Student: The target is a DUF2750 domain-containing protein from the Rhizobium/Agrobacterium group: MKEESVSKIKQILPATENWYRVLGSKDAPQFERVIFWAIVNDGEGDVVVGVPRENIGVIGAVSEWLSDVAGYIEIEPSQVSWLAEHPEELEQYNLVWGEG

The starting binder is a 125-residue nanobody: QVQLQESGGGLVQAGGSLRLSCTTSGFTGSIKIISWFRQAPGEEREFVGAIVVPSGLTDYADSVKGRFTISRDNAKNTFYLQMNSLKTEDTAVYYCAAGLRLGSRFRRPSDVNYWGQGTQVTVSS

A model of the two together, with the target as the first chain:
Amino acid sequence: MKEESVSKIKQILPATENWYRVLGSKDAPQFERVIFWAIVNDGEGDVVVGVPRENIGVIGAVSEWLSDVAGYIEIEPSQVSWLAEHPEELEQYNLVWGEG
Amino acid sequence: QVQLQESGGGLVQAGGSLRLSCTTSGFTGSIKIISWFRQAPGEEREFVGAIVVPSGLTDYADSVKGRFTISRDNAKNTFYLQMNSLKTEDTAVYYCAAGLRLGSRFRRPSDVNYWGQGTQVTVSS
């Protein structure tokens, strides 16, 4: 039986809506388009994650998909630049930023 | 506010089927995960299954895999738990629960944000 303490993709499906993973800091958010949804086991239990294109090339490094994510929001692509410039508008999306 | 109401519980013979409903209201757009838990007398709440709302991904406890199916009625803000091949050990109060975050755990009672009132399912031999 293989070691499962790191990460294991249990299920994965293409995303079909305009979901974005939000990273960075409250004052300087970064947005990454979610292209897959997955259930992964991270060694402590199952977690639902959104997988952006930026993480596709790191197969086997699922931990990068989980780190420092403030949350996931559904917005139009045209809103991304505006929200990046007006991060106070993100308060409506119930995001949880890391320790600052 | 998110509100959840279960319905469809009752008495059923072992081997039978029952469909539970969970109707959501309030800030339903904030719901990211709908899950079902159950609690038998004297036991802690036990995860049964979940559906990830944006994607339709589902996950189930091993004890119910292949017998229970979670689905959604998009038009009515309603989620279902179809329970087939019921066993006496499935007897419990079944709770619908909502999680508001993706990227978090979802299988423990402490992982959910809102609970319904529960509906009794009794499986007789």

Where do they meet?

Tutor: Mostly along the target's strands, where Trp19, Trp37, Ile39 and Val48 form a hydrophobic surface near acidic Asp42, Glu44 and Asp46. The binder's CDR2 and CDR3 loops supply most contacts. Numbering is sequential along each chain. All structures and binding outcomes here are computed rather than measured. Each trial makes replacements in the parent sequence, the best binder so far.

Student: Binder Leu57 rests against target Gln11, Leu13, Trp37, Ala38 and Ile39. Does Leu57 to Asn favour or disfavour binding?

Tutor: It disfavours predicted binding. No reliable complex emerges, but polar asparagine probably suits this greasy patch poorly.

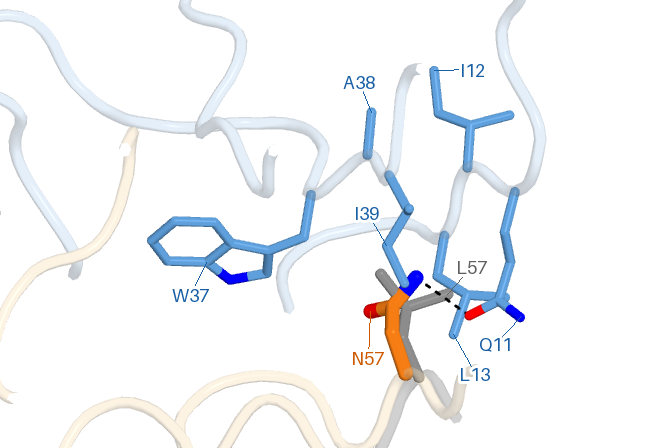
Leu57 to Asn near target Leu13, Trp37 and Ile39, with the old side chain gray, the new orange and target residues blue. Throughout, dashed lines are the polar contacts of just the one model drawn; the text follows the consensus of the predictions, so the two can differ.

Student: Binder Pro54 touches target Trp19 and Trp37; binder Arg101 hydrogen-bonds to the target backbone at Ala70 and Asn94; binder Ser104 grazes target Asp46 through Val48. Do Pro54 to Ala, Arg101 to Thr and Ser104 to Thr together outperform the parent sequence?

Tutor: No, they are predicted to underperform. The binder's placement is uncertain, and no single replacement can be blamed.

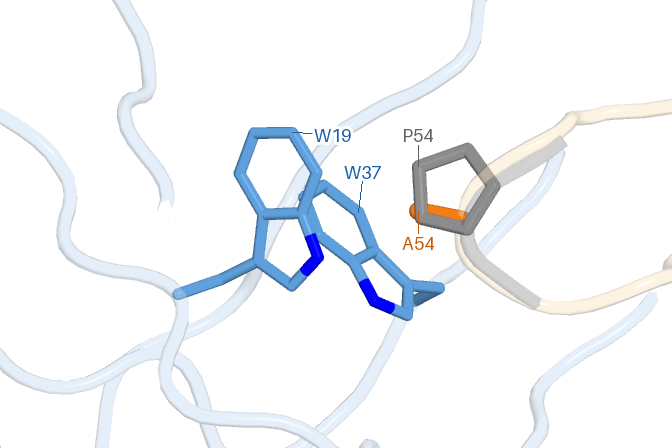
Pro54 to Ala beside target Trp19 and Trp37.

Student: Binder Arg105 forms salt bridges with target Asp42 and Glu44. Could Arg105 to Tyr give a tighter hold?

Tutor: Yes, a far tighter predicted hold, and this becomes the parent sequence. Tyrosine hydrogen-bonds to target Asp42 and lies against Glu44, Gly45 and Val47. Its ring may fit this loop better than a flexible charged chain. Elsewhere, binder Ser30, Lys32 and Arg101 gain contacts, while Leu57 loses target Ile39.

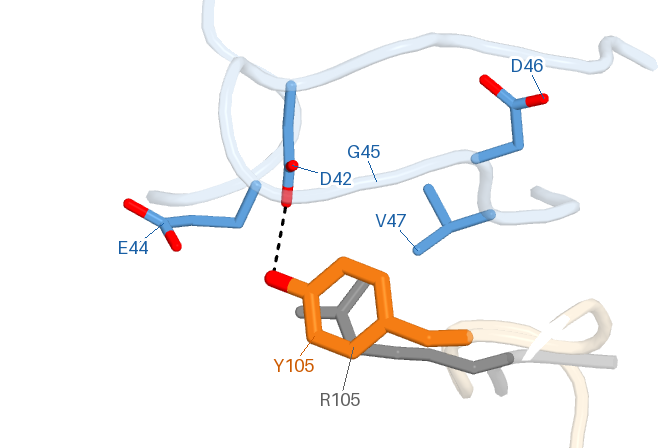
Arg105 to Tyr beside target Asp42, Glu44 and Val47.

Student: Binder Ser55 touches target Trp37, and binder Leu102 meets target Trp37, Val48 and Tyr72. Does Ser55 to Trp with Leu102 to Met favour binding?

Tutor: It strongly disfavours predicted binding. The tryptophan adds target Leu13 and the methionine adds Trp19, but binder Ser30, Lys32 and Pro54 lose contacts. Crowding around target Trp37 is possible, from either replacement.

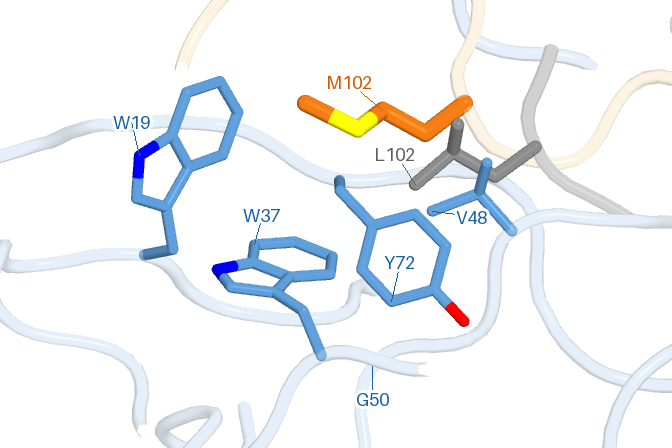
Leu102 to Met among target Trp19, Trp37, Val48 and Tyr72.

Student: Binder Ser30 touches target Asn94, while binder Phe106 covers target Ile39 and Asp46 through Val48. Does Ser30 to Thr with Phe106 to Asn beat the parent sequence?

Tutor: No, it is predicted to do far worse, with no dependable binding arrangement. Losing the aromatic ring is a plausible cause, though it is not tested alone.

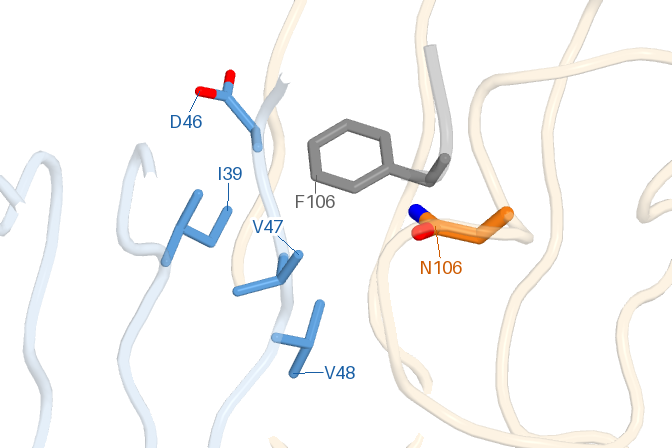
Phe106 to Asn beside target Ile39, Asp46, Val47 and Val48.

Student: Binder Gly103 makes a backbone-to-backbone hydrogen bond with target Val48. Could Gly103 to Phe tighten the hold?

Tutor: No, the modelled hold is looser. That bond survives and the ring reaches target Val47 and Leu66, but binder Arg101 loses its bonds to target Val69 and Ala70. Accommodating the rigid ring may shift the loop.

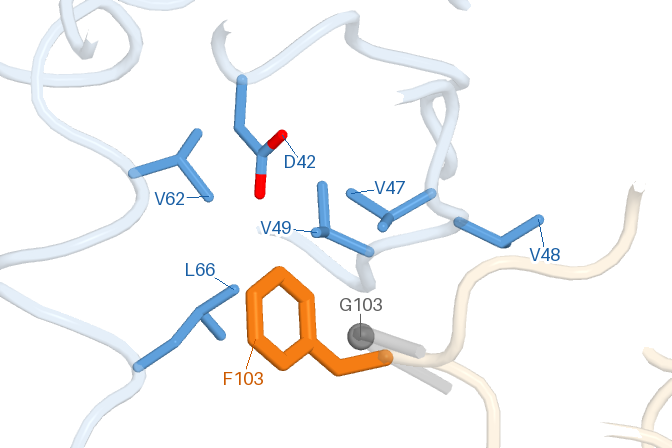
Gly103 to Phe near target Val47, Val48 and Leu66.

Student: Binder Ser104 only brushes the target, while Tyr105 lies along the target's acidic loop. How does Ser104 to Arg with Tyr105 to Arg affect binding?

Tutor: It strongly disfavours binding in the prediction. Binder Arg104 makes little contact, and Arg105 regains its salt bridges without tyrosine's packing. This fits the earlier suggestion that packing matters more than charge at 105, although Arg104 may contribute.

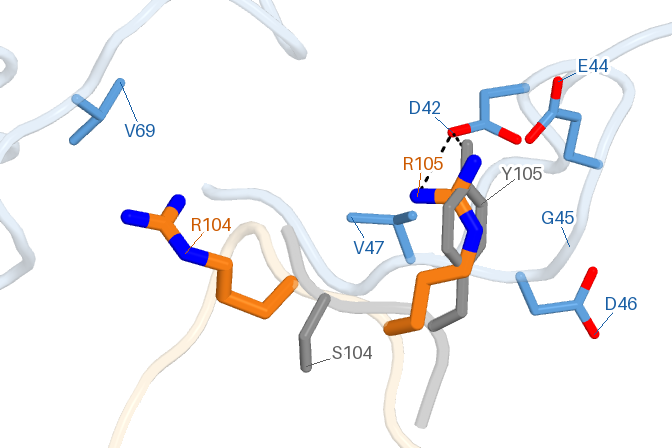
Tyr105 to Arg and Ser104 to Arg near target Asp42, Glu44 and Val47.

Student: Binder Leu57 now touches target Gln11, Leu13 and Trp37. Binder Arg107 pairs with target Asp46, near the target's similarly charged Lys10. Does Leu57 to Met with Arg107 to Lys outperform the parent sequence?

Tutor: Yes, it is predicted to, and both carry forward. Methionine also reaches target Ala38 and Ile39, perhaps because its unbranched chain adapts to the patch. Lysine keeps arginine's contacts.

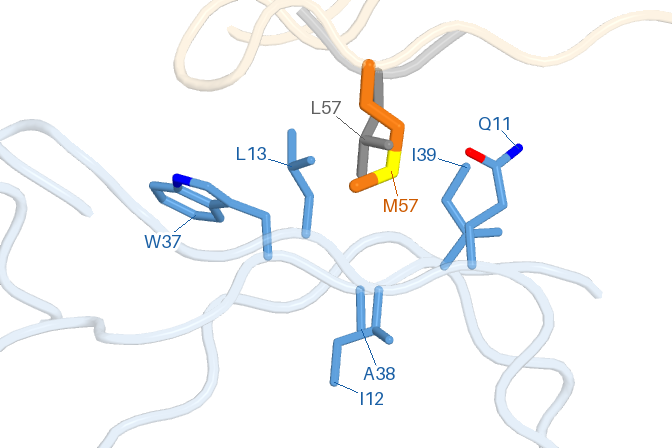
Leu57 to Met among target Leu13, Trp37, Ala38 and Ile39.

Student: Binder Leu102 nestles against target Trp37, Val48 and Tyr72. Could Leu102 to His strengthen the hold?

Tutor: No, a looser hold is expected. Histidine finds no lasting contact, and binder Lys32, Arg101 and Arg108 lose interactions. A polar ring probably matches this hydrophobic surface poorly.

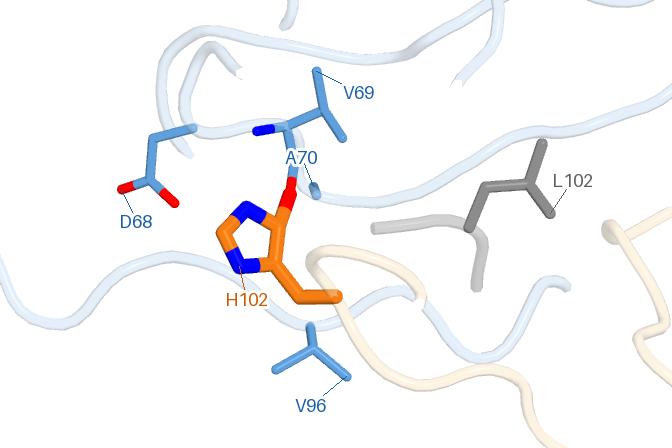
Leu102 to His, with the old binder overlaid on the new pose, near target Asp68, Val69, Ala70 and Val96.

Student: Binder Gly99 and Asp111 have no persistent target contacts, and Ser104 has only glancing ones. Do Gly99 to Leu, Ser104 to Val and Asp111 to Ser favour binding?

Tutor: Together they favour predicted binding and join the parent sequence. Their own contacts hardly change, so these don't explain it. Binder Ile33 now meets target Val48, and binder Phe106 gains a backbone hydrogen bond with target Asp46, suggesting an indirect effect on loop shape.

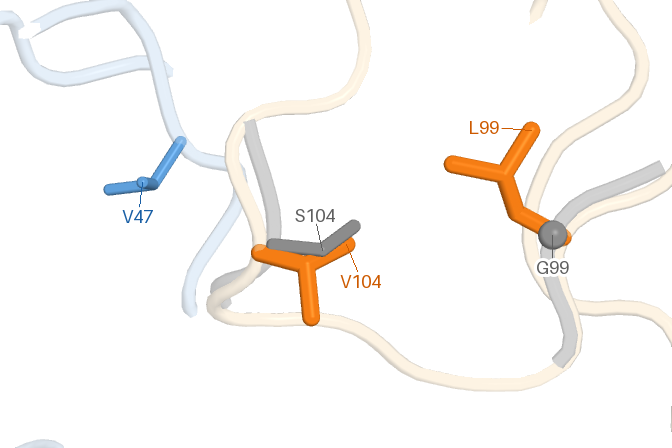
Ser104 to Val and Gly99 to Leu, with target Val47.

Student: Binder Lys32 leans on target Trp19 and Tyr72, and binder Val52 on target Val48. Does Lys32 to Ser with Val52 to Leu improve on the parent sequence?

Tutor: No, its computed binding is far worse. Leucine adds target Trp37, but serine loses both aromatic partners. It may be too short, or leucine may crowd the site.

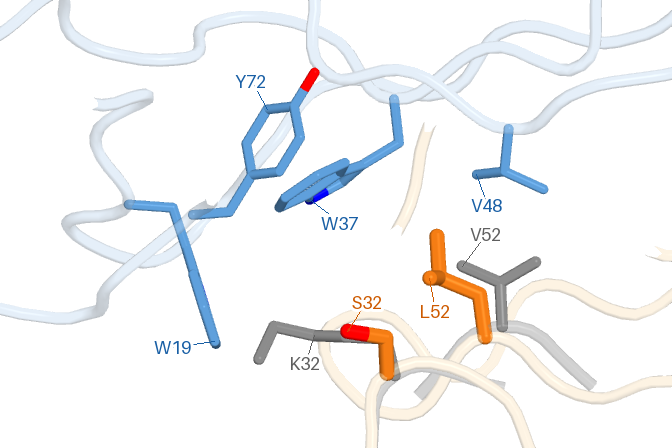
Val52 to Leu and Lys32 to Ser near target Trp19, Trp37, Val48 and Tyr72.

Student: Binder Arg101 bonds to the target backbone at Val69 and Ala70. Binder Val104 skims the surface, and Lys107 pairs with target Asp46. Could Arg101 to Asn, Val104 to Ser and Lys107 to Arg tighten the hold?

Tutor: No, the predicted hold loosens. The salt bridge stays, but asparagine makes no stable contact and binder Ile33 leaves target Val48. Shorter reach at 101 or altered loop shape could be responsible.

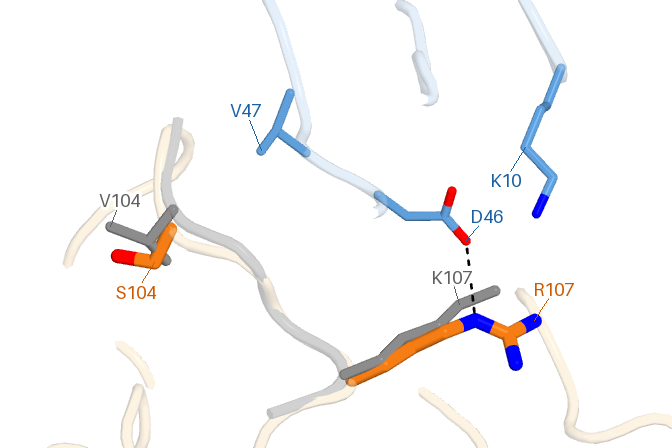
Lys107 to Arg and Val104 to Ser near target Lys10, Asp46 and Val47.

Student: Binder Gly103 still bonds to the backbone of target Val48. Does Gly103 to Gln favour or disfavour binding?

Tutor: Neither, by prediction, so glycine stays. Glutamine keeps that bond, touches target Val49 and Leu66, and hydrogen-bonds to Tyr72. There seems to be room for a flexible side chain, though the added contacts bring no clear benefit.

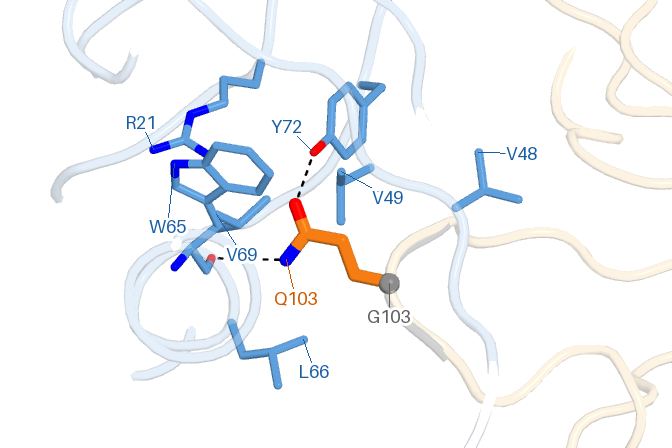
Gly103 to Gln among target Val48, Val49, Leu66 and Tyr72.

Student: Binder Lys107 has its salt bridge to target Asp46. Does Lys107 to Arg alone outperform the parent sequence?

Tutor: No, predicted performance is on par, and lysine stays. Either residue supplies the bridge, which suggests that binder Met57 accounts for the earlier paired gain.

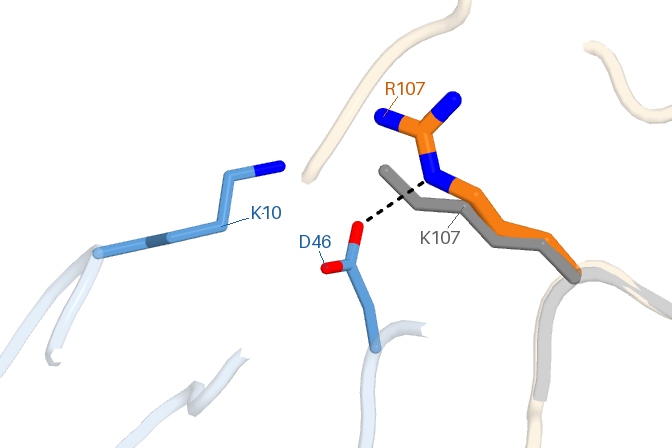
Lys107 to Arg beside target Lys10 and Asp46.

Student: Binder Lys32, Ser55 and Leu102 together cover target Trp19, Trp37, Val48 and Tyr72. Could Lys32 to Asp, Ser55 to Thr and Leu102 to Gln give a firmer hold?

Tutor: No, the modelled hold is far looser. Threonine and glutamine keep their predecessors' partners, while aspartate loses contact. Shortening residue 32 or putting a polar amide against hydrophobic residues could each be costly.

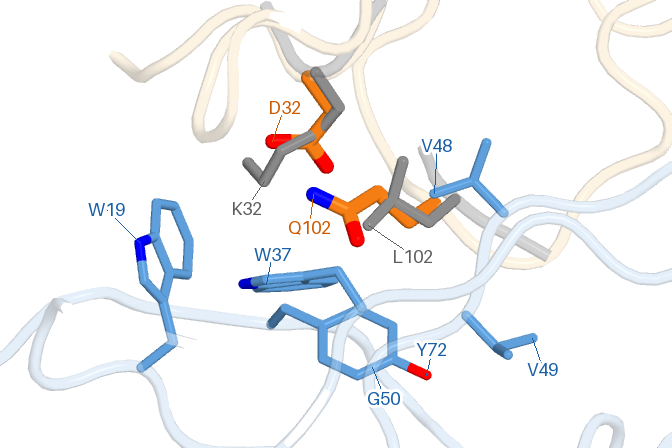
Leu102 to Gln and Lys32 to Asp near target Trp19, Trp37, Val48 and Tyr72.

Student: Binder Arg101 and Arg108 both hydrogen-bond to the target backbone, the former at Val69 and Ala70, the latter at Glu44. Does Arg101 to Tyr with Arg108 to Trp favour binding?

Tutor: Predicted binding is about the same, so neither is kept. Those bonds disappear; tyrosine lies against target Asn94 and Val96, and tryptophan just brushes Glu44. Packing may offset the lost bonds.

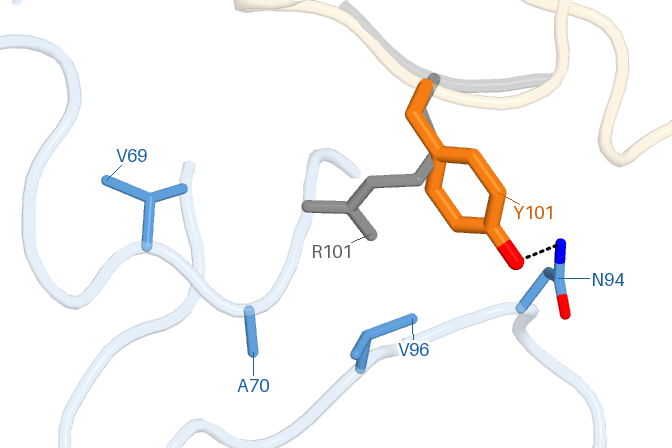
Arg101 to Tyr near target Val69, Ala70, Asn94 and Val96.

Student: Which design is best overall?

Tutor: The one carrying Met57, Leu99, Val104, Tyr105, Lys107 and Ser111. It has a confidently modelled interface and far better predicted binding than the start: QVQLQESGGGLVQAGGSLRLSCTTSGFTGSIKIISWFRQAPGEEREFVGAIVVPSGMTDYADSVKGRFTISRDNAKNTFYLQMNSLKTEDTAVYYCAALLRLGVYFKRPSSVNYWGQGTQVTVSS

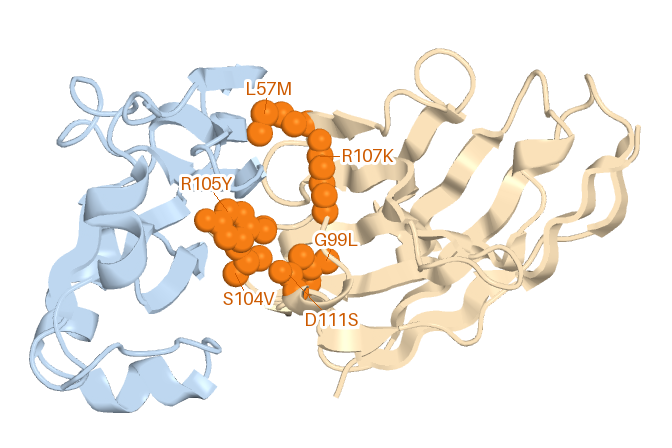
The whole final complex, with the target pale blue, the binder pale orange and side chains that differ from the start as orange spheres.

Student: What does this target want from a binder?

Tutor: The predictions favour nonpolar packing on its strands, through binder Met57, Leu102 and probably Phe106, with a long side chain like Lys32 reaching the target's aromatic rings. Against the acidic loop they strongly prefer tyrosine to arginine at binder position 105, while either lysine or arginine serves at 107. Backbone hydrogen bonds at 103 and 106 appear to anchor CDR3, and Leu99, Val104 and Ser111 help as a group.

They argue against polar replacements at 57 and 102 and phenylalanine at 103. Less certainly, because the evidence comes from combined replacements, they discourage short side chains at 32, losing the ring at 106 and adding bulk at 52 or 55.